A binder for this site on the DUF1284 domain-containing protein of Treponema phagedenis has to satisfy several kinds of chemistry at once. The surface is mostly helical, and it places aromatic and aliphatic side chains close to amides, a hydroxyl and a lysine. Covering the nonpolar groups is generally favourable, whereas covering the polar ones strips away water whose hydrogen bonds need replacing.

Target sequence: MGNTATIRPHHILCTRAFRGKGYSDDFLHTMRNIIERIKKERIVTIIYGGDTICSACPRYSDGKCETEAKVQNIDKNVIHFLGIEQRRYSYDEIDKIIAQKFTKPVFESICAQCEWKQQNICTYEDVIRPFV

Starting binder sequence: SKLLSEEEEIALFSFFNKYAALGGDYEFINKGMDEIIKAAEENDKEAMLKVLDKAEERLLKEKDFSEEQKEAIREAIKELREIIENN

Predicted complex (target, then binder):
Amino acid sequence: MGNTATIRPHHILCTRAFRGKGYSDDFLHTMRNIIERIKKERIVTIIYGGDTICSACPRYSDGKCETEAKVQNIDKNVIHFLGIEQRRYSYDEIDKIIAQKFTKPVFESICAQCEWKQQNICTYEDVIRPFV
Amino acid sequence: SKLLSEEEEIALFSFFNKYAALGGDYEFINKGMDEIIKAAEENDKEAMLKVLDKAEERLLKEKDFSEEQKEAIREAIKELREIIENN
């Protein structure tokens, strides 16, 4: 009964799409550690608000991201379209949700204002690939 | 019994997400998104139309949008209003 990886809703998408690019070395290490833990344990806990990944981001201070309004908007879209609740999930549940509800039109809508999507660092195909 | 089809709902949410991408006011966007999510979950046509009314009123205050951008946003609001009213 160890600590499960705890992430905010839109980080479900970011962790699946991660290809080793990010804001800083500390951010990259945190992302790799979280991804590795999720893959090994096949369990993730969803919280609404700042998570461990946020805490490692150089743009995060005083419990908020510099673009907190933007990331909250993205979280709200993920919650609405994917039905993500603030609870513990088996990763089999997450896989099914992505397969059933995360379509390309949903990706284009949710991520329209995301810097990584705008730069083609994060693509729809990256998110939907097997998370193994 | 959903008022909007999946494609229609995506169009409505995309309006606010694209407005944000153009540099719209984040306080307005977050509040508008909360209202849209609630209206969509409740199939509340009147609440949806009211959020679009607020967006149209807010557009008058957007000093950094070009007249071309404002006209495109007005046309998008008109199309969304028709979608909602016809369901």
């Amino acid at each position: 009964m160890g600590n499960t990886a705890t992430i905010r809703p839109h980080h479900i998408l970011c962790t699946r799409a991660f290809r080793g690019k990010g804001y800083s070395d500390d951010f990259l290490h945190t992302m790799r550690n979280i991804i590795e833990r999720i893959k090994k344990e096949r369990i993730v806990t969803i919280i609404y608000g700042g998570d461990t990944i946020c805490s490692a981001c150089p743009r995060y201070s005083d419990g908020k991201c510099e673009t907190e309004a933007k990331v909250q908007n993205i979280d709200k879209n993920v919650i609405h379209f994917l039905g993500i609740e603030q609870r513990r999930y088996s990763y089999d549940e997450i896989d099914k949700i992505i397969a059933q509800k995360f379509t390309k039109p949903v990706f284009e809508s949710i991520c329209a204002q995301c810097e990584w999507k705008q730069q083609n660092i994060c693509t729809y195909e990256d998110v939907i690939r097997p998370f193994v | 019994s959903k008022l909007l089809s999946e494609e229609e709902e995506i169009a409505l949410f995309s309006f606010f997400n694209k407005y944000a991408a153009l540099g719209g006011d984040y306080e307005f966007i977050n509040k508008g998104m909360d209202e849209i999510i609630k209206a969509a979950e409740e199939n509340d046509k009147e609440a949806m139309l009211k959020v679009l009314d607020k967006a149209e009123e807010r557009l008058l205050k957007e000093k950094d949008f070009s007249e071309e951008q404002k006209e495109a946003i007005r046309e998008a609001i008109k199309e969304l209003r028709e979608i909602i009213e016809n369901n």

All structures and binding effects described here are computed, and none has been tested by experiment.

The starting binder engages through two helices. On helix 1, Glu9 hydrogen-bonds to target His80, Ile10 lies against target Phe81, Pro105 and Val106, and Phe13 covers target His80 and Phe81. Binder Ser14 hydrogen-bonds to target Ser109, Asn17 does so to target Asn73, Asn77 and Ser109, and Ala21 meets target Gln113. On helix 2, Tyr26 rests on target Ala69 and Lys70, while binder Asn30, Met33, Asp34 and Ile37 surround target Lys76, with Asp34 forming a salt bridge. Each step makes substitutions in the incumbent, the best binder up to that point.

## Step 1: positions 26 and 41

Once Tyr26Glu and Glu41Asp are in the sequence, affinity is predicted to be higher, and both are carried forward. Glu26 only grazes target Ala69 and Lys70, where the tyrosine made firm contact, and position 41 stays at the fringe of target His80. Binder Met33 gains contact with target Asn73. A carboxylate near Lys70 may be electrostatically favourable, but no salt bridge appears, and neither substitution can be credited separately.

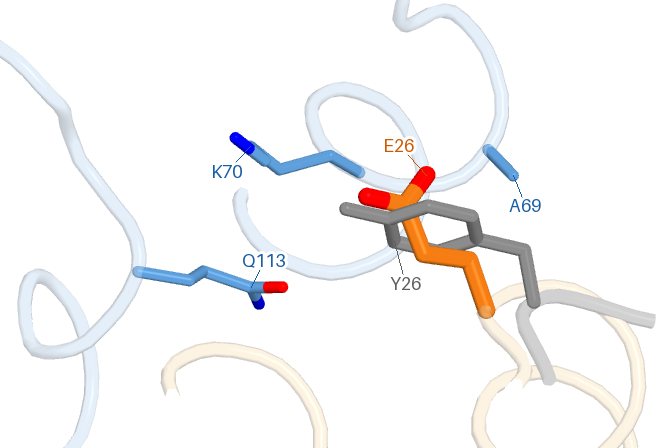
Tyr26Glu near target Ala69, Lys70 and Gln113, with the old side chain grey, the new one orange and target residues blue. In every panel, a dashed line is a polar contact in that particular model; a bond that most other predictions lack is treated as absent in the text.

## Step 2: positions 10 and 65

Against the incumbent, Ile10Val with Phe65Ile likely loses on predicted binding and is discarded. Valine still reaches target Phe81 and Pro105 but, being one carbon smaller, no longer meets Val106. Binder position 65 lies in a loop and has no persistent target contact in either form. Poorer coverage of the nonpolar patch is a plausible cause, although the loop substitution could act indirectly.

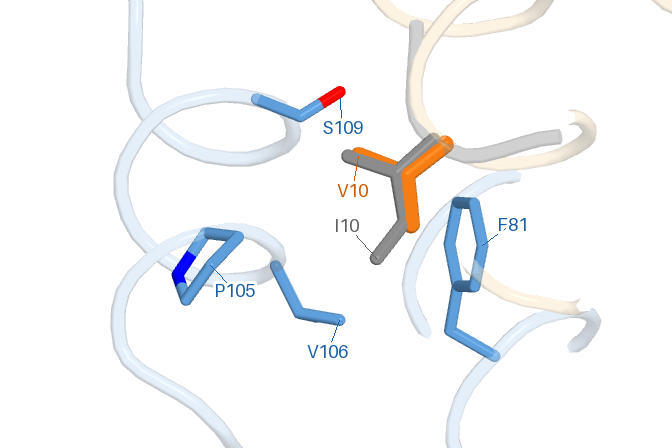
Ile10Val with target Phe81, Pro105, Val106 and Ser109.

## Step 3: positions 30 and 37

Relative to the incumbent, Asn30Leu with Ile37Gln makes the modelled interaction much weaker, and neither is kept. In the incumbent, Asn30 hydrogen-bonds to the backbone of target Ala69, whereas leucine offers that residue only nonpolar contact. Gln37 stays against target Lys76 and adds a hydrogen bond to its backbone. That gain may be outweighed by placing a hydrocarbon in the polar surroundings of position 30.

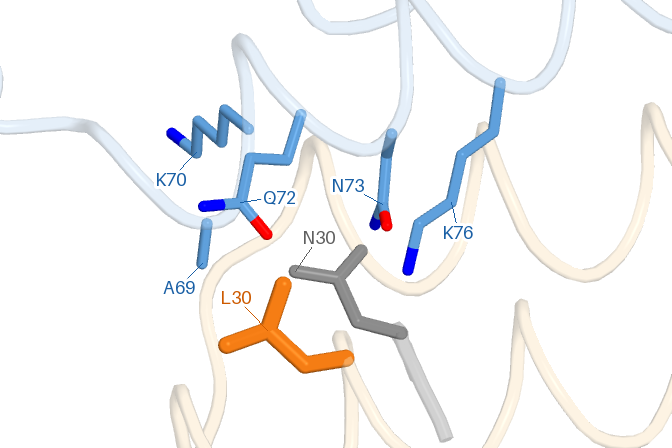
Asn30Leu among target Ala69, Lys70, Gln72, Asn73 and Lys76.

## Step 4: positions 18 and 30

With Lys18Asn and Asn30Ser in place, affinity is expected to rise, and this variant becomes the incumbent. Asn18 brushes target Ala112, where the lysine had no lasting contact. Ser30 gives up the bond to the target Ala69 backbone and only skims target Asn73 and Lys76, while binder Asn17 loses its bond to Asn73. These contacts do not explain the improvement.

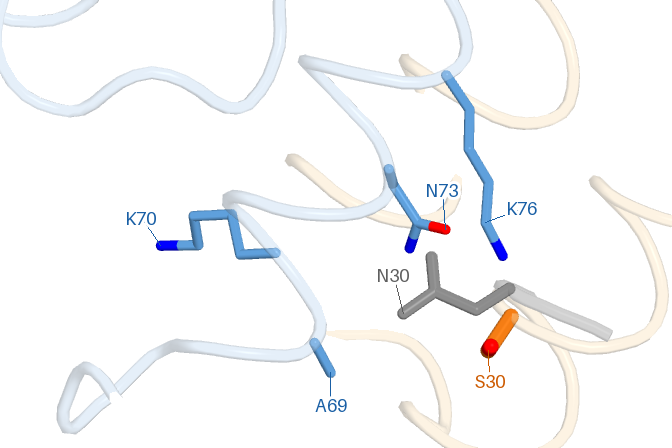
Asn30Ser beside target Ala69, Lys70, Asn73 and Lys76.

## Step 5: positions 21 and 26

Ala21Ser with Glu26Leu is predicted to lose heavily to the incumbent on binding and is set aside. Beforehand, Ala21 rests on target Gln113 and Glu26 on target Ala69. The variant cannot be placed reliably on the target, so its contacts are unknown. Loss of the negative charge, or serine's lower helix propensity, could contribute.

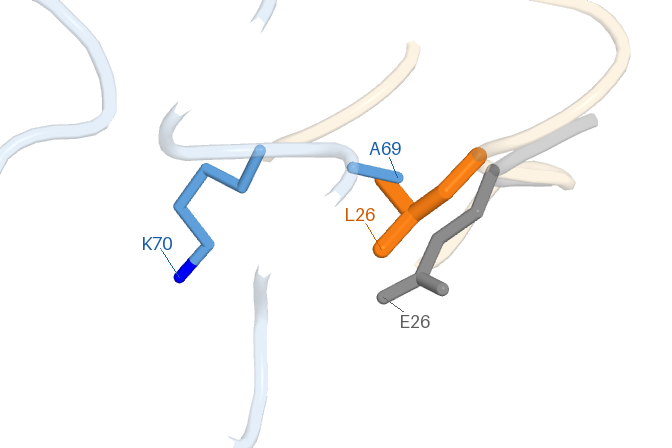
Glu26Leu with target Ala69 and Lys70.

## Step 6: positions 13 and 30

Phe13Met and Ser30Gln together make the computed interaction much weaker, so the incumbent stands. Phe13 spans target His80 and Phe81, whereas methionine retains only Phe81. Gln30 reaches target Ala69 and hydrogen-bonds to target Gln72. Elsewhere, binder Ile37 gains contact with His80, and binder Met33 leaves target Lys76. A flat ring probably suits the neighbouring target rings better than a flexible chain does, though the larger residue at position 30 may also carry a cost.

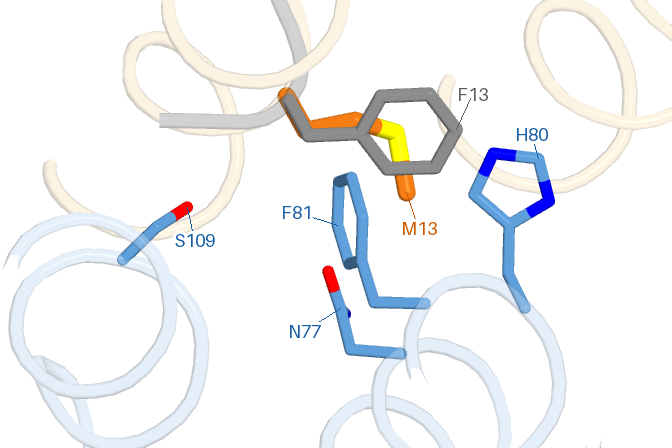
Phe13Met with target Asn77, His80, Phe81 and Ser109.

## Step 7: positions 26 and 34

Once Glu26Ile and Asp34Glu are introduced, predicted affinity is far lower, and the pair is dropped. The substitutions replace the binder residues that touch target Ala69 and form the salt bridge with target Lys76, and no dependable bound arrangement emerges. Glu34 preserves the charge but extends its reach, while Ile26 removes a charge and puts a β-branched residue in the helix. Either could be responsible.

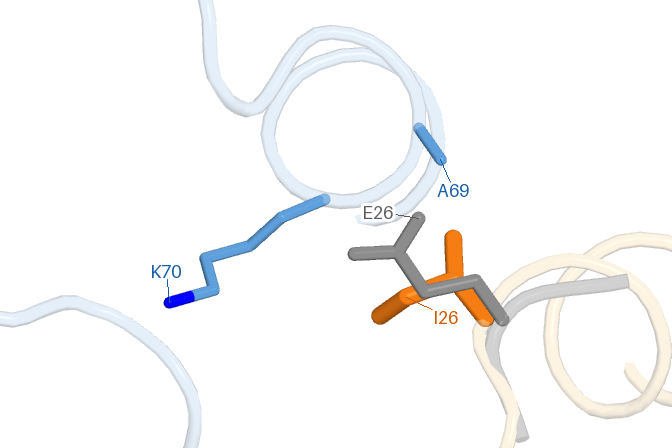
Glu26Ile near target Ala69 and Lys70, with the variant superimposed on the earlier design's pose.

## Step 8: positions 9 and 17

Against the incumbent, Glu9Ser with Asn17Ser is expected to lose on binding by a wide margin, and it is not retained. Glu9 had bonded to target His80, and Asn17 to target Asn77, Gln113 and both the side chain and backbone of Ser109. The variant's placement is uncertain. An amide can donate and accept hydrogen bonds through separate atoms, and a short hydroxyl is unlikely to sustain the same network.

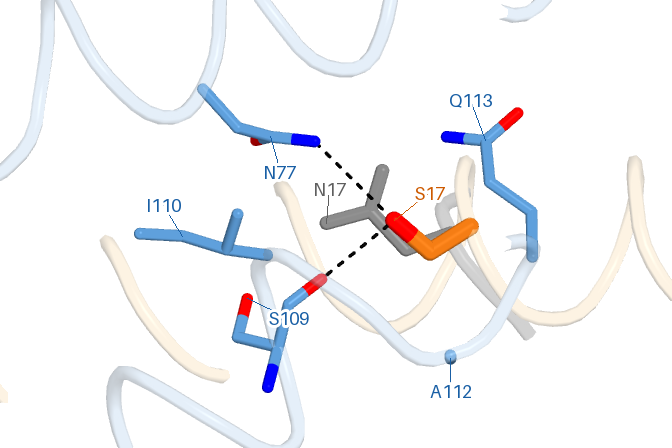
Asn17Ser among target Asn77, Ser109, Ile110, Ala112 and Gln113.

## Step 9: positions 26 and 29

Relative to the incumbent, Glu26Asn with Ile29Met weakens the predicted interaction, and both are rejected. Local contacts change little: position 26 still meets target Ala69, and position 29 remains marginal to target Asn73. Binder Asn17, however, loses its close packing against target Ser109. Because asparagine is polar but neutral, the result is consistent with a role for charge at position 26, without establishing one.

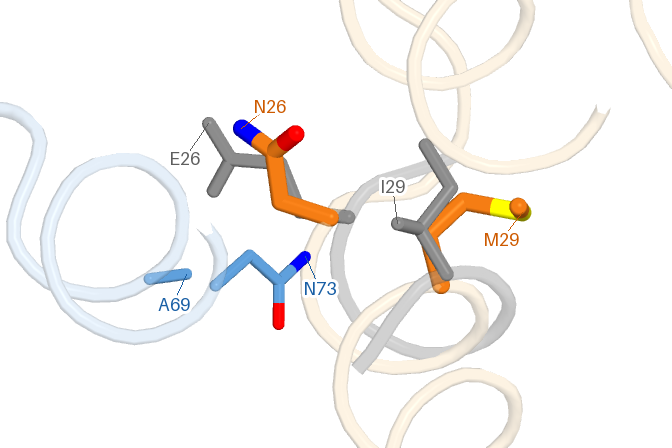
Ile29Met and Glu26Asn with target Ala69 and Asn73.

## Step 10: positions 6 and 18

With Glu6Leu and Asn18Thr in the sequence, computed affinity falls sharply, and the incumbent remains. Leu6 reaches target Phe81, whereas the glutamate had no stable partner on the target, and Thr18 loses the faint contact with target Ala112. The contacts leave the size of this loss unexplained, and they show that an added hydrophobic contact is no guarantee of a better design.

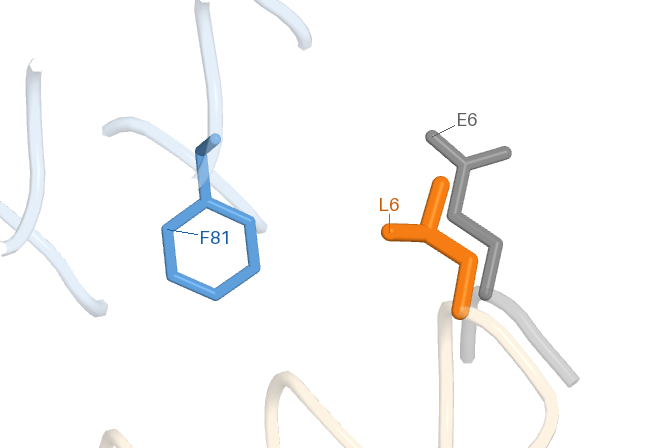
Glu6Leu beside target Phe81.

## Step 11: positions 33 and 40

Against the incumbent, Met33Leu with Ala40Tyr likely wins on modelled binding, and both are adopted. Tyr40 lies against target His80, which alanine scarcely reached. Leu33 keeps contact with target Lys76 and exchanges target Asn77 for Asn73. Binder Glu9 gains contact with target Phe81, while binder Asn17 loses its bond to target Gln113. Fuller coverage of the histidine and a less flexible side chain at position 33 may both help.

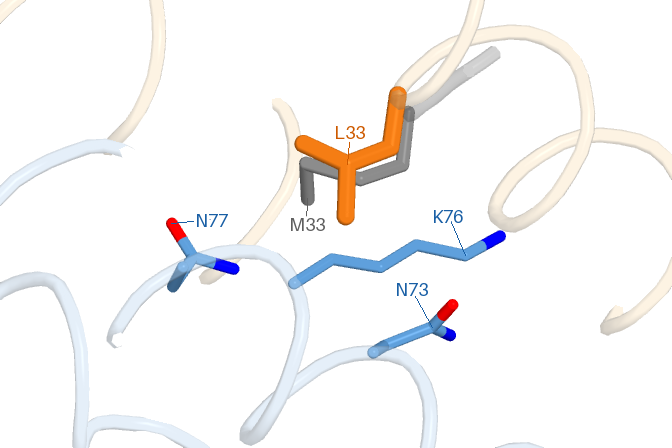
Met33Leu with target Asn73, Lys76 and Asn77.

## Step 12: positions 26 and 33

Glu26Pro and Leu33Lys make the predicted interaction far weaker than the incumbent's and are discarded. The former contacts, Glu26 with target Ala69 and Leu33 with target Asn73 and Lys76, cannot be followed because the complex is not modelled with confidence. Proline lacks a backbone NH and may disturb helix 2, and lysine would bring a like charge close to Lys76.

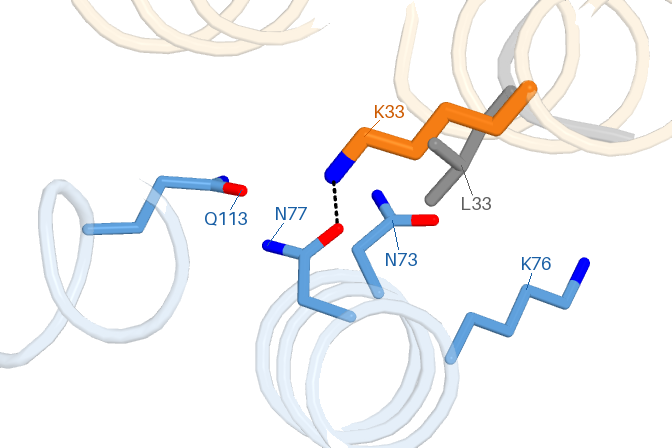
Leu33Lys with target Asn73, Lys76, Asn77 and Gln113.

## Step 13: positions 18 and 26

Once Asn18Asp and Glu26Met are present, affinity is expected to be much lower, and neither is carried forward. Asp18 grazes target Ala112 just as asparagine does, and Met26 adds contact with target Lys70 to that with Ala69. Packing therefore does not account for the loss. Electrostatics might, since a negative charge disappears near Lys70 and another appears on helix 1.

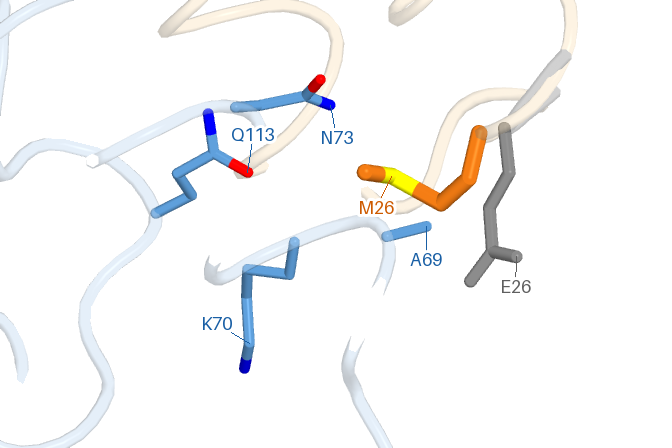
Glu26Met near target Ala69, Lys70, Asn73 and Gln113.

## Step 14: positions 9 and 14

Glu9Gln with Ser14Thr likely ties on predicted binding, leaving the incumbent in place. Gln9 preserves the hydrogen bond to target His80 and the contact with target Phe81. Thr14 keeps the bond to target Ser109 and adds another through its own backbone. Binder Ile37 gains contact with His80 as binder Ile10 loses Phe81. Position 9 appears not to require a charge.

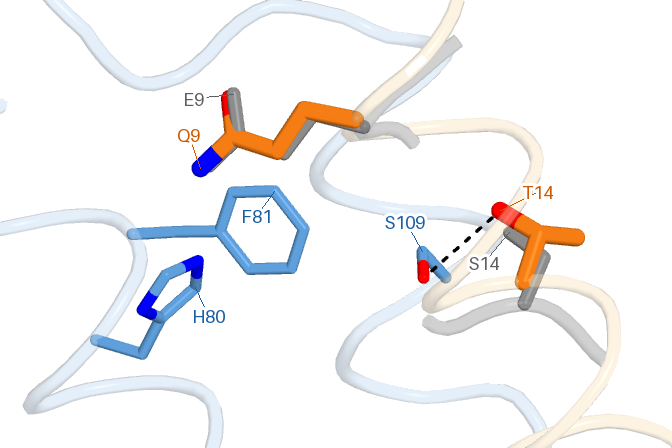
Glu9Gln and Ser14Thr with target His80, Phe81 and Ser109.

## Step 15: positions 9 and 20

Glu9Asp and Ala20Ser make the modelled interaction neither clearly stronger nor weaker, so the incumbent is kept. Asp9 retains the glutamate's contacts and also packs against target His80, while Ser20 adds a hydrogen bond to the existing contact with target Gln113. Binder Asn17 regains its bond to Gln113, and binder Glu26 meets target Lys70 and bonds to target Asn73. These gains may be offset because binder Ala21 withdraws from Gln113, and binder Leu33 from target Lys76.

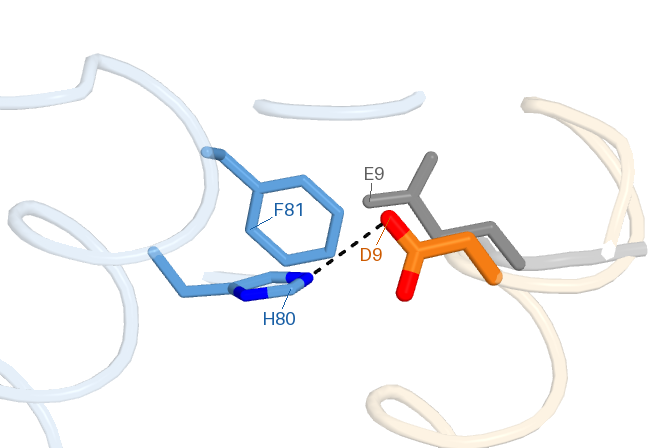
Glu9Asp beside target His80 and Phe81.

## Step 16: positions 13 and 21

With Phe13Pro and Ala21Leu in place, predicted affinity drops steeply, and the pair is rejected. No trustworthy binding geometry is obtained. Proline removes the ring that covered target His80 and Phe81 and probably distorts helix 1. Leucine may also be too bulky where alanine sat against target Gln113.

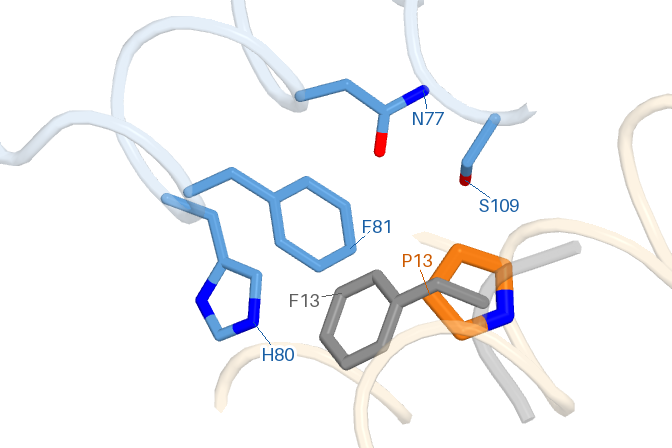
Phe13Pro with target Asn77, His80, Phe81 and Ser109.

## Step 17: positions 17 and 21

Against the incumbent, Asn17His with Ala21His is computed to lose badly on binding and is not kept. Asn17 had hydrogen-bonded to target Asn77 and Ser109, and Ala21 had touched target Gln113. The variant's docking is too uncertain to interpret. Histidine can form hydrogen bonds, but rings on successive helical turns may crowd a region previously fitted by smaller side chains.

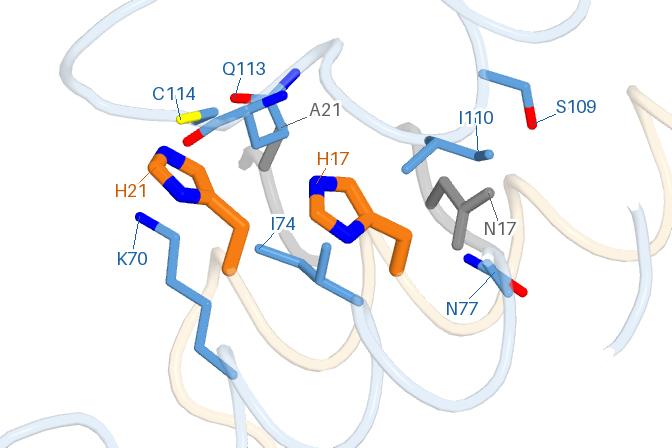
Asn17His and Ala21His among target residues including Asn77, Ser109, Ile110 and Gln113.

## Step 18: positions 17 and 34

Relative to the incumbent, Asn17Leu with Asp34Asn makes the expected interaction much weaker, and both are dropped. The complex again lacks a reliable geometry. Leucine resembles asparagine in shape, but its side chain cannot hydrogen-bond to target Asn77 or Ser109, and neutral Asn34 cannot form the salt bridge with target Lys76. Either loss could explain the result.

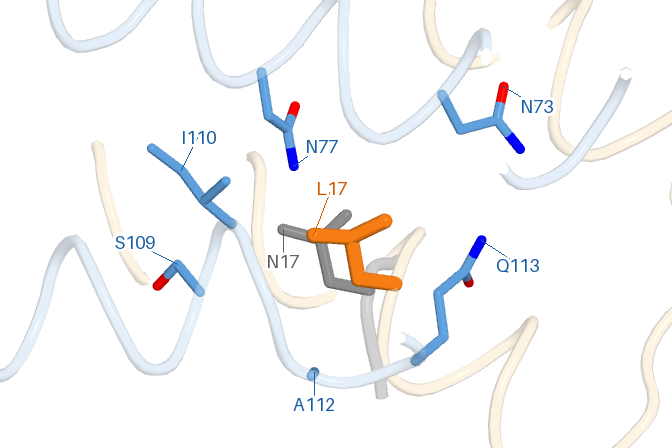
Asn17Leu among target residues including Asn73, Asn77, Ser109 and Gln113.

## Step 19: positions 30 and 31

Once Ser30Asn and Lys31Glu are in the sequence, predicted affinity is essentially unchanged, and the incumbent stays. Ser30, which in this incumbent hydrogen-bonds to target Lys76, gives way to an asparagine that bonds to target Asn73. Position 31 makes no sustained target contact with either charge. One small polar residue seems able to replace another at position 30, which cautions against crediting serine alone for step 4.

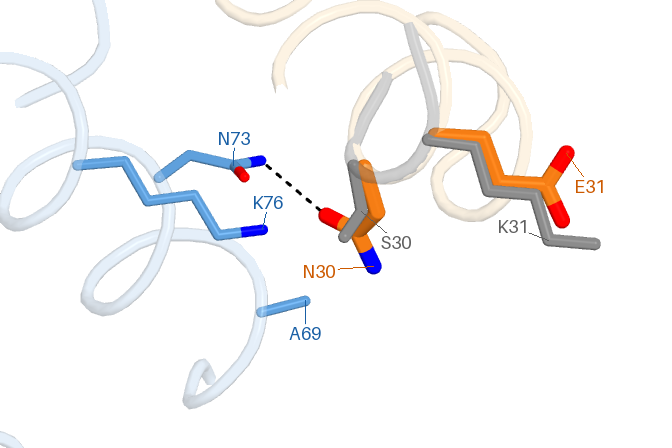
Ser30Asn and Lys31Glu with target Ala69, Asn73 and Lys76.

## The resulting design

The best design is that of step 11, which carries Lys18Asn, Tyr26Glu, Asn30Ser, Met33Leu, Ala40Tyr and Glu41Asp. It is predicted to bind far better than the starting design, and its interface is modelled with confidence.

Final binder sequence: SKLLSEEEEIALFSFFNNYAALGGDEEFISKGLDEIIKAYDENDKEAMLKVLDKAEERLLKEKDFSEEQKEAIREAIKELREIIENN

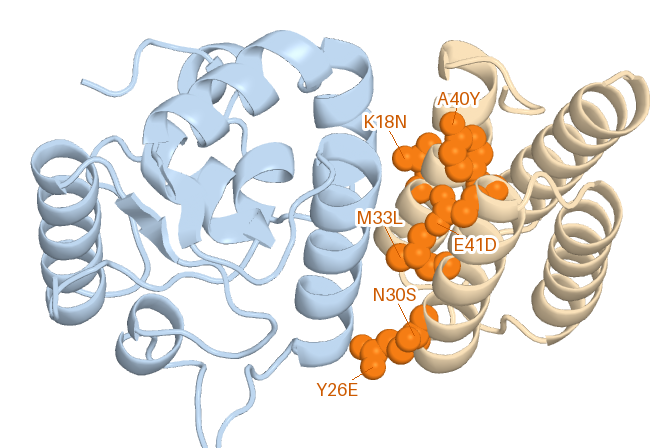
The final complex, with the target pale blue, the binder pale orange and side chains that differ from the start shown as orange spheres.

Because substitutions always come in pairs, preferences at single positions are inferences. On binder helix 1, the predictions favour Ile10 against the nonpolar patch of target Phe81, Pro105 and Val106, and an aromatic Phe13 across target His80 and Phe81. They favour the amide of Asn17 between target Asn77 and Ser109, and a small Ala21 against target Gln113. Binder position 9 tolerates glutamate, glutamine or aspartate as a partner for His80, position 14 accepts serine or threonine, and position 20 alanine or serine.

On helix 2, they favour glutamate at position 26, near target Ala69 and Lys70, and serine or asparagine at position 30. Binder Leu33 and Asp34 complement the aliphatic stem and the charge of target Lys76, and Tyr40 extends the interface over target His80. The predictions disfavour variants with proline in either helix, a neutral residue at 26, leucine or glutamine at 30, lysine at 33 or a bulky residue at 21, as well as every variant tried that replaces binder Phe13, Asn17 or Asp34.